The starting design was an antibody Fv that could not be placed reliably on its target, the outer membrane protein OmpK from Gammaproteobacteria. All structures and changes in binding here came from computation, not measurement.

Target sequence: QKVGLGSDINVPWFGKVGLNLYGTYDSNKKDWNGFQISTNWFKPFYFFENGSFISYQGYIDYQFGMEDEYSQASNGGAMFNGIYWHSDRFAVGYGLKGYKDIYGIKDTNSFKSTGFGHYLAVTYKF

Starting design: VH: QVQLVQSGAEVKKPGASVKVSCKASGYTFTDYSMHWVRQAPGQGLEWVGWIEYLLNLPFYAQKFRGRVTMTRDTSISTAYMELSRLRSDDTAVYYCARGRDPGYAFTFAYWGRGTLVTVSS VL: QAVLTQPPSVSGAPGQRVTISCTGSSSNIGAGPNVHWYQQLPGTAPKLLIYGNNKRPSGVPDRFSGSKSGTSASLAITGLQAEDEADYYCQSLDLSITEVVFGGGTQLTVL

This is the structural model for those sequences.
């Protein structure tokens, strides 16, 4: 369960960047288990004549204050950076995602909390 | 057939918060971004913000920065807009709007019927 | 204050042609984003009238047309009819602030 505060800022020459702070509340233990600072952006930077466009979008999250009692690590983070082509009938994007000790968890056989990945997204409507 | 069904009218006092819902049907909810647009009585249309479909990230118009939160619950195909620290000039009809095409469409082909939020002392 | 500038009102007699201008800037219409137009009848939600500068959704008569040039756009209505009496809004995207922007609206009166 996340509880958050947020704001957006306009960065000169770039555009709008979201900035959010979240806390994670464990309702069973009635205590906080970590906090997260999140930044996010969406920047269209090229338009074709037909109105389709290319954007740069992503996020950076930093997680901290995970208590030793509840987690294997006290901080962690994640990021995503992607370039996407948007049109009337489809969107195609390629992005890079990185994680380290996400959610205060070290790698296990069943869950990778530190890693790096390539993401291809394709959405089409008939 | 695409439908956007909004929650009912609200009357609030200055300083309070309001949360408007927009339940979608007739399409794949997660393929489309959701936008919010408001219109004060006798005034023009004003974009409040959106929550984008791919990463579920919200973006807000500068005017509402720090006071608005947009979320969605994909399990019930419902988008929400919450506006806090209400002022009398927040009195408006609040619309949810979906793009004509999937993804990052900025062409609003489908609109809810609107939710009147009245802020008065 | 609206980012895109429209005349507050226009009028015309039945059968005539009217145009509604929409003036933007180099950070929005002039930067590449398309212009879209909405018709709003009293007491109703806006209805998409023109998208992609000049395209009509299904069900919109061909007497409605749009164009875009430079930092401006125009909506033209020919063969004006009484039911065209409504408010009209242009809309685009402003790239300097990454926001959807609307014109202030134009009230069309059919005389």
């Amino acid at each position: 369960q996340k509880v958050g505060l947020g704001s957006d800022i306009n960065v000169p020459w770039f555009g709008k960047v979201g900035l959010n702070l979240y806390g994670t509340y464990d309702s069973n233990k009635k205590d906080w288990n970590g906090f997260q600072i999140s930044t996010n952006w969406f920047k269209p930077f090229y338009f074709f004549e037909n109105g389709s466009f290319i954007s740069y979008q992503g996020y950076i999250d930093y997680q901290f204050g995970m208590e030793d009692e509840y987690s294997q690590a006290s901080n962690g983070g994640a990021m995503f950076n992607g370039i996407y082509w948007h049109s009337d009938r489809f969107a195609v994007g390629y992005g890079l995602k990185g994680y380290k000790d996400i959610y205060g968890i070290k790698d296990t056989n069943s869950f990778k909390s530190t890693g790096f990945g390539h993401y291809l997204a394709v959405t089409y409507k008939f | 057939q695409v439908q956007l069904v909004q929650s009912g009218a609200e009357v609030k006092k200055p300083g309070a918060s309001v949360k408007v819902s927009c339940k979608a049907s007739g399409y794949t909810f997660t393929d489309y971004s959701m936008h919010w647009v408001r219109q004060a009585p006798g005034q023009g249309l004003e974009w409040v913000g959106w929550i984008e479909y791919l990463l579920n990230l919200p973006f807000y118009a500068q005017k509402f920065r720090g006071r608005v939160t947009m979320t969605r619950d994909t399990s019930i195909s419902t988008a929400y807009m919450e506006l806090s620290r209400l002022r009398s000039d927040d009195t408006a009809v609040y619309y949810c709007a979906r793009g004509r095409d999937p993804g990052y469409a900025f062409t609003f082909a489908y609109w809810g019927r609107g939710t009147l939020v009245t802020v008065s002392s | 204050q609206a980012v895109l500038t429209q005349p507050p009102s226009v009028s015309g007699a039945p059968g005539q042609r009217v145009t509604i201008s929409c003036t933007g800037s180099s950070s929005n219409i002039g930067a590449g984003p398309n212009v879209h137009w909405y018709q709003q009848l009293p007491g109703t939600a806006p209805k998409l009238l023109i998208y992609g500068n000049n395209k009509r959704p299904s069900g919109v008569p061909d007497r409605f047309s749009g164009s875009k040039s430079g930092t401006s756009a125009s909506l033209a209505i020919t063969g004006l009819q009484a039911e065209d009496e409504a408010d009209y809004y242009c809309q685009s995207l402003d790239l300097s602030i990454t926001e959807v922007v609307f014109g202030g609206g134009t009230q069309l009166t059919v005389l």

HC and LC mark the binder's heavy and light chains, each numbered sequentially.

## Trial 1

Asparagine went in place of LC Gly32 (CDR-L1), and aspartate in place of both LC Leu93 and Leu95 (CDR-L3). The predicted effect on affinity was detrimental. Neither version had a dependable pose to explain this, and the start remained the running best.

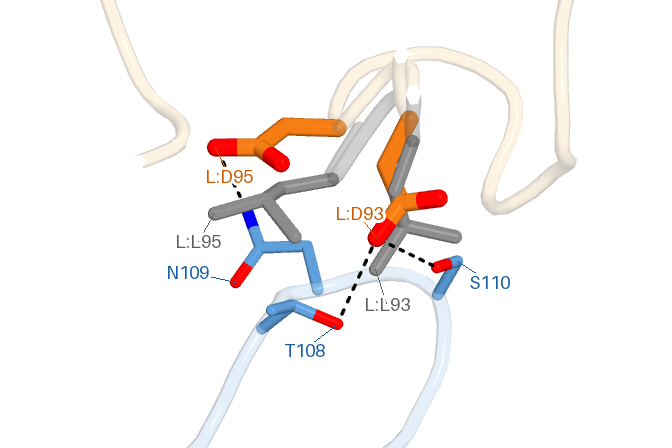
LC Asp93 and Asp95 (orange), with the old leucines overlaid (gray), beside target Thr108, Asn109 and Ser110 (blue). Throughout, dashed lines are the polar contacts of just the one model drawn; the text follows the consensus of the predictions, so the two can differ.

## Trial 2

Leucine in place of HC Pro102 (CDR-H3), with arginine in place of LC Thr98 (CDR-L3), was predicted to be, in a word, worse. Both swaps added bulk, but where it sat was uncertain.

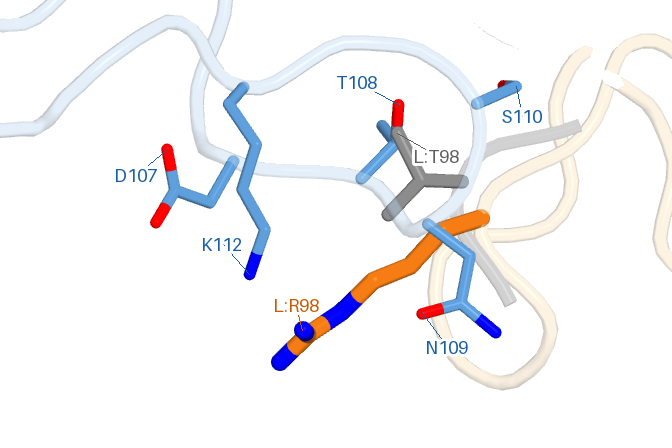
LC Arg98, with the old threonine overlaid, near target Asp107, Asn109 and Lys112.

## Trial 3

With histidine in place of HC Leu55 (CDR-H2) and leucine in place of HC Asp101 (CDR-H3), the computed verdict for binding was impairment. The placement stayed too doubtful to suggest a cause.

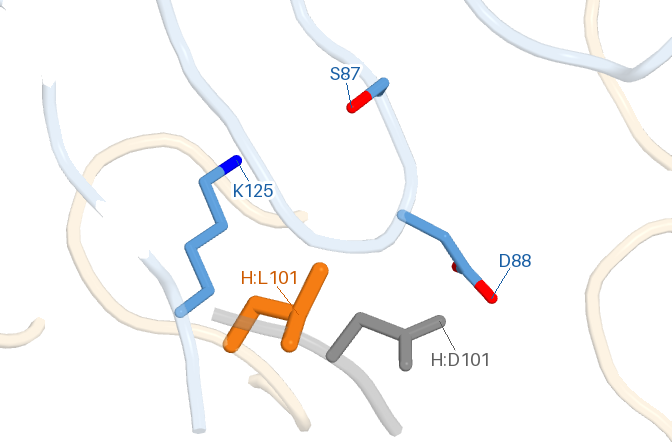
Leucine in place of HC Asp101, near target Ser87, Asp88 and Lys125.

## Trial 4

Histidine in place of HC Tyr53 and isoleucine in place of HC Pro58 (both CDR-H2), plus methionine in place of LC Pro33 (CDR-L1), were predicted to reduce affinity relative to the running best. No trustworthy contacts emerged.

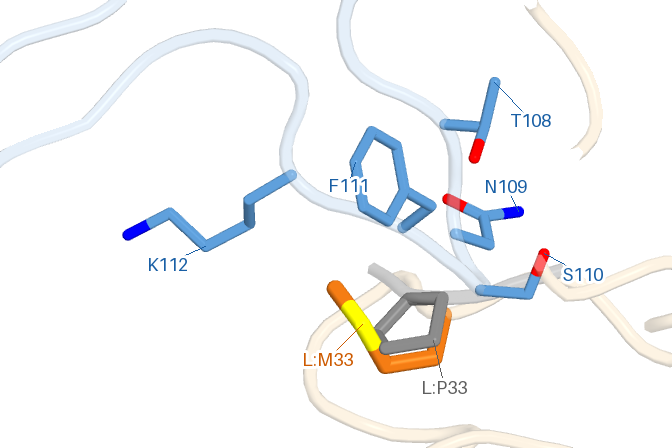
LC Met33, with the old proline overlaid, near target Thr108 through Lys112.

## Trial 5

Tyrosine went in place of HC Phe59 (CDR-H2), isoleucine in place of HC Asp101, and valine in place of LC Thr98. The modelled consequence for complex formation was a loss, again without an interpretable pose.

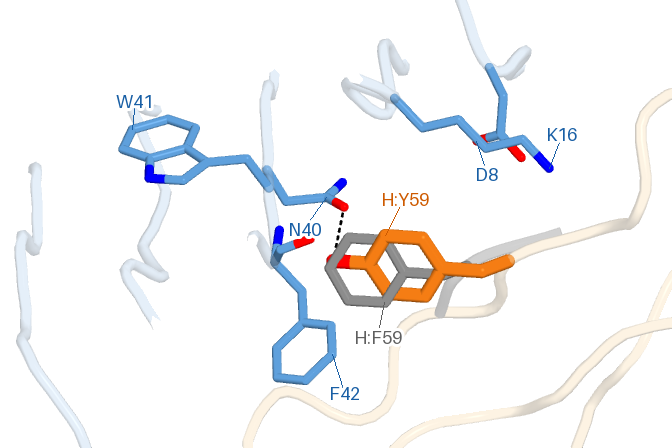
Tyrosine in place of HC Phe59, near target Lys16, Trp41 and Phe42.

## Trial 6

Tyrosine went in place of HC Trp50 (CDR-H2), tryptophan in place of HC Leu55, and leucine in place of HC Phe106 (CDR-H3). The expected effect on affinity was harmful. The interface was still unresolved, and the start stayed the running best.

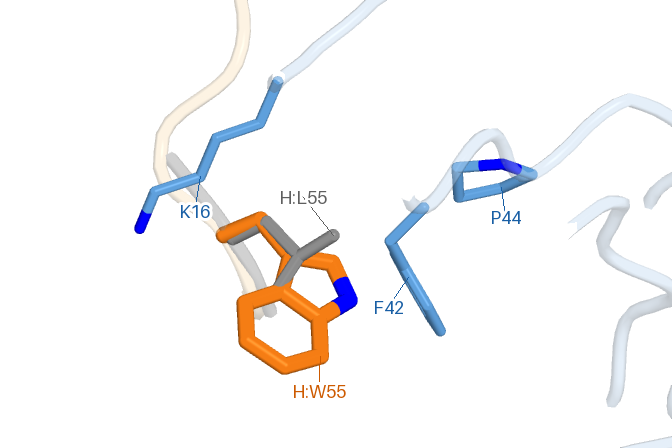
HC Trp55, with the old leucine overlaid, near target Lys16, Phe42 and Pro44.

## Trial 7

Phenylalanine in place of HC Pro102, with asparagine in place of LC Ser96 (CDR-L3), made the prediction, in short, far better. The binder now had a credible pose. HC Phe102 lay against target Arg89, Phe90, Ala91, Thr123 and Lys125, while LC Asn96 only grazed target Phe14 and Gly15.

A broad ring plausibly suited this patch of nonpolar groups and long side-chain stems, and losing proline may have freed the loop, though neither swap was tested alone. Both were carried forward.

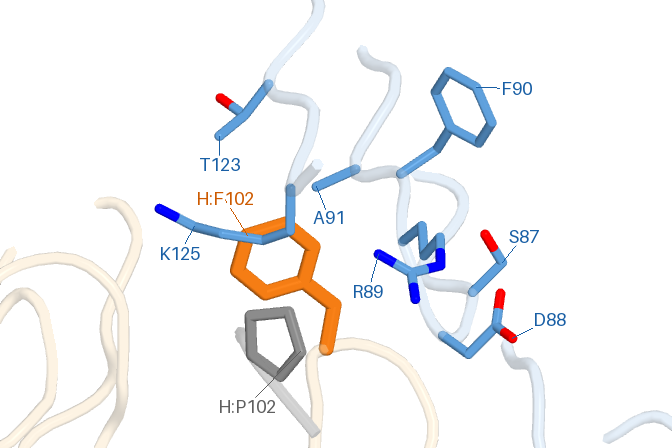
HC Phe102, with the old proline overlaid, near target Arg89, Phe90, Ala91, Thr123 and Lys125.

## Trial 8

With leucine in place of HC Trp50, the computed verdict for binding was essentially no change. Tryptophan had rested on target Phe42, whereas the smaller leucine made no lasting contact, suggesting that this aromatic pairing was dispensable. The running best kept tryptophan.

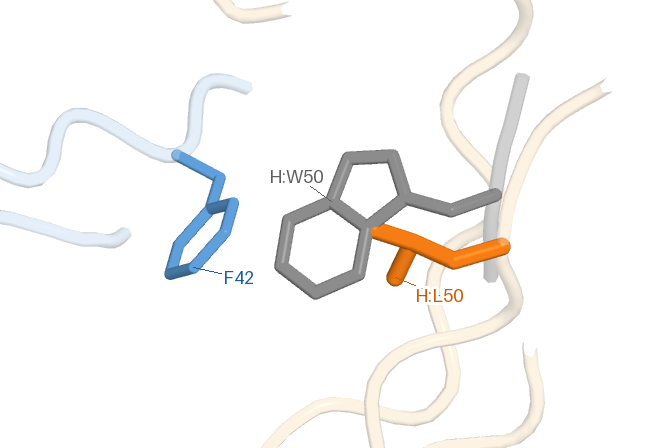
Leucine in place of HC Trp50, with target Phe42.

## Trial 9

Glutamine in place of LC Ile97 (CDR-L3) was predicted to roughly preserve affinity. Either side chain merely brushed target Asn10 and Lys16, which may explain the tolerance, although HC Gln62 lost its hydrogen bond to target Asn10. The swap was not kept.

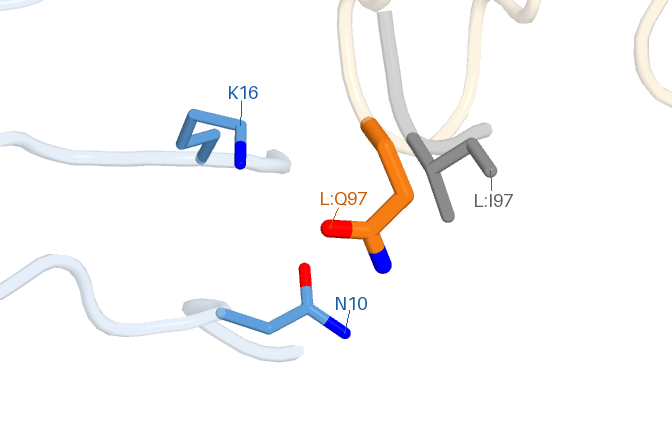
Glutamine in place of LC Ile97, near target Asn10 and Lys16.

## Trial 10

Lysine in place of HC Tyr104 (CDR-H3) made no appreciable difference to modelled complex formation. It retained the hydrogen bond to the backbone of target Asn50, and the loop gained backbone hydrogen bonds with target Ser87 and Asp88. Perhaps offsetting these, HC Asp101 approached the like-charged target Asp88, and HC Phe102 left target Ala91. Tyrosine stayed.

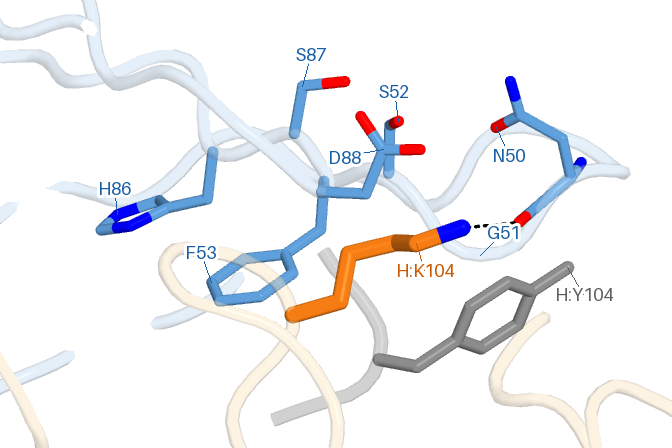
Lysine in place of HC Tyr104, near target Asn50, Gly51, Ser87 and Asp88.

## Trial 11

Arginine went in place of HC Tyr53, proline in place of HC Phe102, and asparagine in place of LC Lys55 (CDR-L2). The predicted effect on affinity was severely detrimental. HC Arg53 lacked tyrosine's hydrogen bond to target His86, HC Pro102 kept only target Lys125 of the ring's partners, and LC Asn55 lost faint contact with target Glu49 and Asn50. A new salt bridge from HC Asp101 to target Lys125 evidently could not compensate.

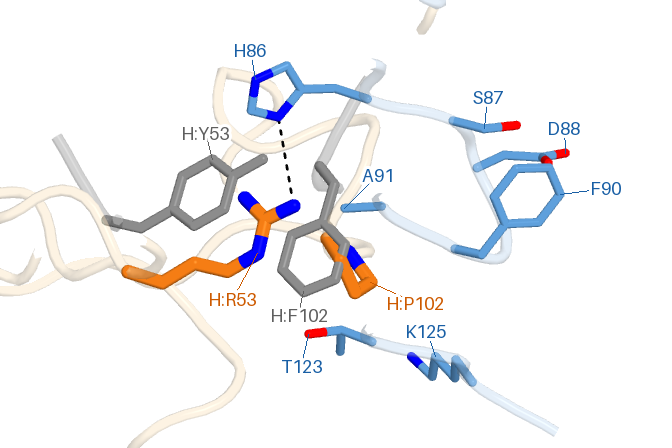
Proline in place of HC Phe102 and arginine in place of HC Tyr53, near target His86, Ala91 and Lys125.

## Trial 12

For isoleucine in place of HC Leu54 (CDR-H2), the one-word prediction was better. It kept leucine's contacts with target Tyr84 and His86 and also reached target Gln57. Since the two are equal in size, branching nearer the backbone probably improved the fit. This became the running best.

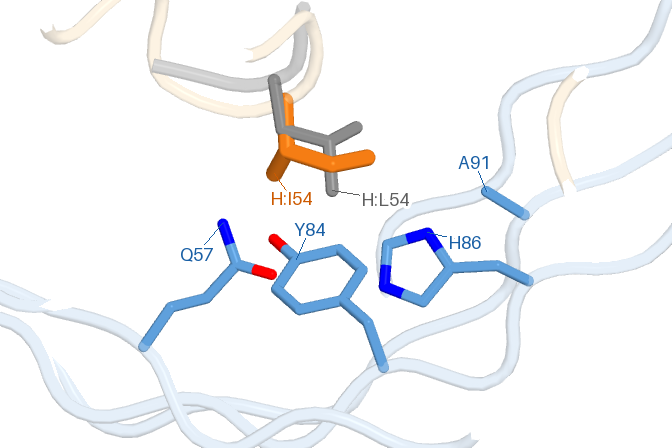
Isoleucine in place of HC Leu54, near target Gln57, Tyr84 and His86.

## Trial 13

With glutamine in place of HC Tyr32 (CDR-H1) and isoleucine in place of HC Phe102, the modelled verdict was impaired binding. HC Gln32 lost tyrosine's contact with target Lys125. HC Ile102 met target Phe90 and Ala91 but missed Arg89, Thr123 and Lys125. Losing either ring's reach could have been responsible.

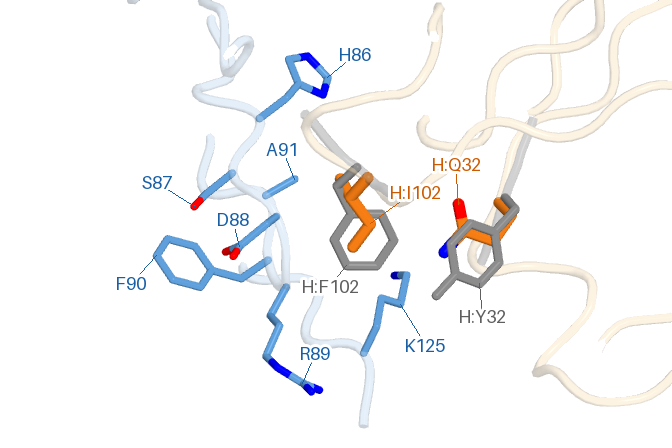
Isoleucine in place of HC Phe102 and glutamine in place of HC Tyr32, near target Phe90, Ala91 and Lys125.

## Trial 14

Lysine in place of HC Ala105 (CDR-H3) was predicted to reduce affinity sharply against the running best. Alanine had sat lightly by target Phe53, whereas lysine extended to target His86. HC Tyr53 lost its hydrogen bond and packing there, and HC Glu52 came away from target Phe42. The long, charged side chain seemed to crowd out its neighbors.

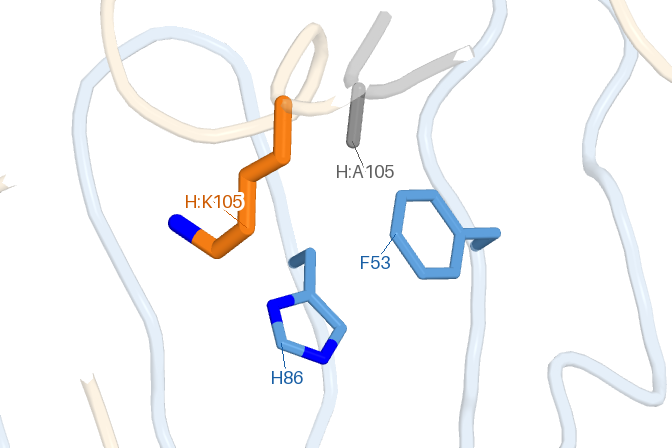
Lysine in place of HC Ala105, near target Phe53 and His86.

## Trial 15

Phenylalanine went in place of HC Tyr53, and valine in place of both LC Ile97 and Thr98. The computed consequence for complex formation was a gain. Lacking the hydroxyl, HC Phe53 traded target His86 and Ala91 for Thr123. LC Val97 still met target Asn10, and LC Val98 touched target Gly15 as well as Pro44.

LC Ser27 and Asn96 gained contacts with target Trp13, as did HC Asp31 with target Thr123, while some other HC packing lapsed. Closer LC seating may have outweighed those losses, but no swap was isolated. All three entered the running best.

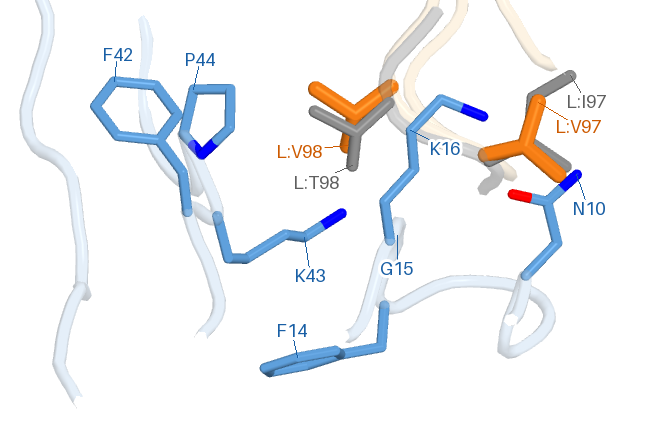
Valine in place of LC Ile97 and Thr98, near target Asn10, Gly15 and Pro44.

## Trial 16

Histidine in place of HC Asp101 had a detrimental predicted effect on affinity. Both residues lay against target Asp88, so the contacts left this unexplained. Aspartate stayed.

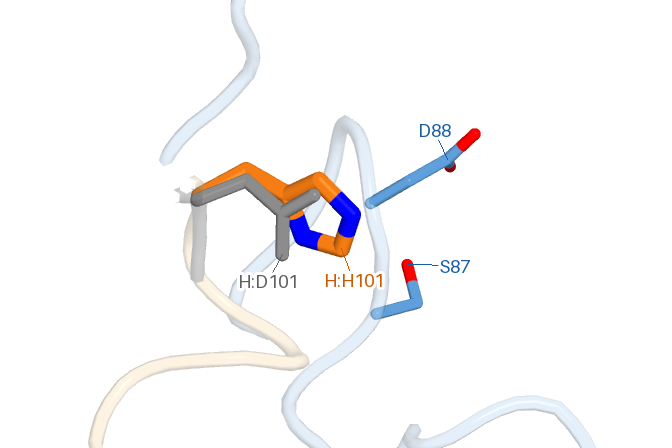
Histidine in place of HC Asp101, near target Ser87 and Asp88.

## The best design

The design from trial 15 ranked highest, with predicted binding far better than the start's and an interface modelled with moderate confidence. It carried HC Phe53, Ile54 and Phe102, and LC Asn96, Val97 and Val98.

Final design: VH: QVQLVQSGAEVKKPGASVKVSCKASGYTFTDYSMHWVRQAPGQGLEWVGWIEFILNLPFYAQKFRGRVTMTRDTSISTAYMELSRLRSDDTAVYYCARGRDFGYAFTFAYWGRGTLVTVSS VL: QAVLTQPPSVSGAPGQRVTISCTGSSSNIGAGPNVHWYQQLPGTAPKLLIYGNNKRPSGVPDRFSGSKSGTSASLAITGLQAEDEADYYCQSLDLNVVEVVFGGGTQLTVL

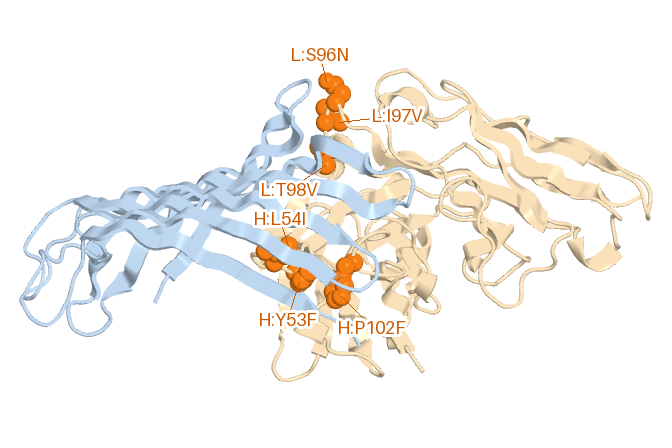
The final complex, with the target pale blue, the binder pale orange and side chains differing from the start as orange spheres.

## What the predictions favored

The predictions favored nonpolar coverage of the target's strands: an aromatic ring at HC 102 over target Phe90, Ala91 and Thr123, isoleucine at HC 54 against target Gln57 and Tyr84, and a small residue at HC 105 beside target Phe53. They also favored phenylalanine at HC 53, valines at LC 97 and 98, and asparagine at LC 96, hydrogen-bonded to target Trp13. Of these preferences, only those at HC 54 and 105 rested on single swaps.

Unchanged residues completed the modelled interface. HC Phe59 covered target Trp41 and Phe42, LC Pro33, Leu93 and Leu95 gathered around target Phe47, and LC Glu99 formed a salt bridge with target Lys16. HC 50 and 104 each tolerated a quite different side chain.

The predictions argued against lysine at HC 105, histidine at HC 101, and combinations that removed the aromatic ring at HC 102.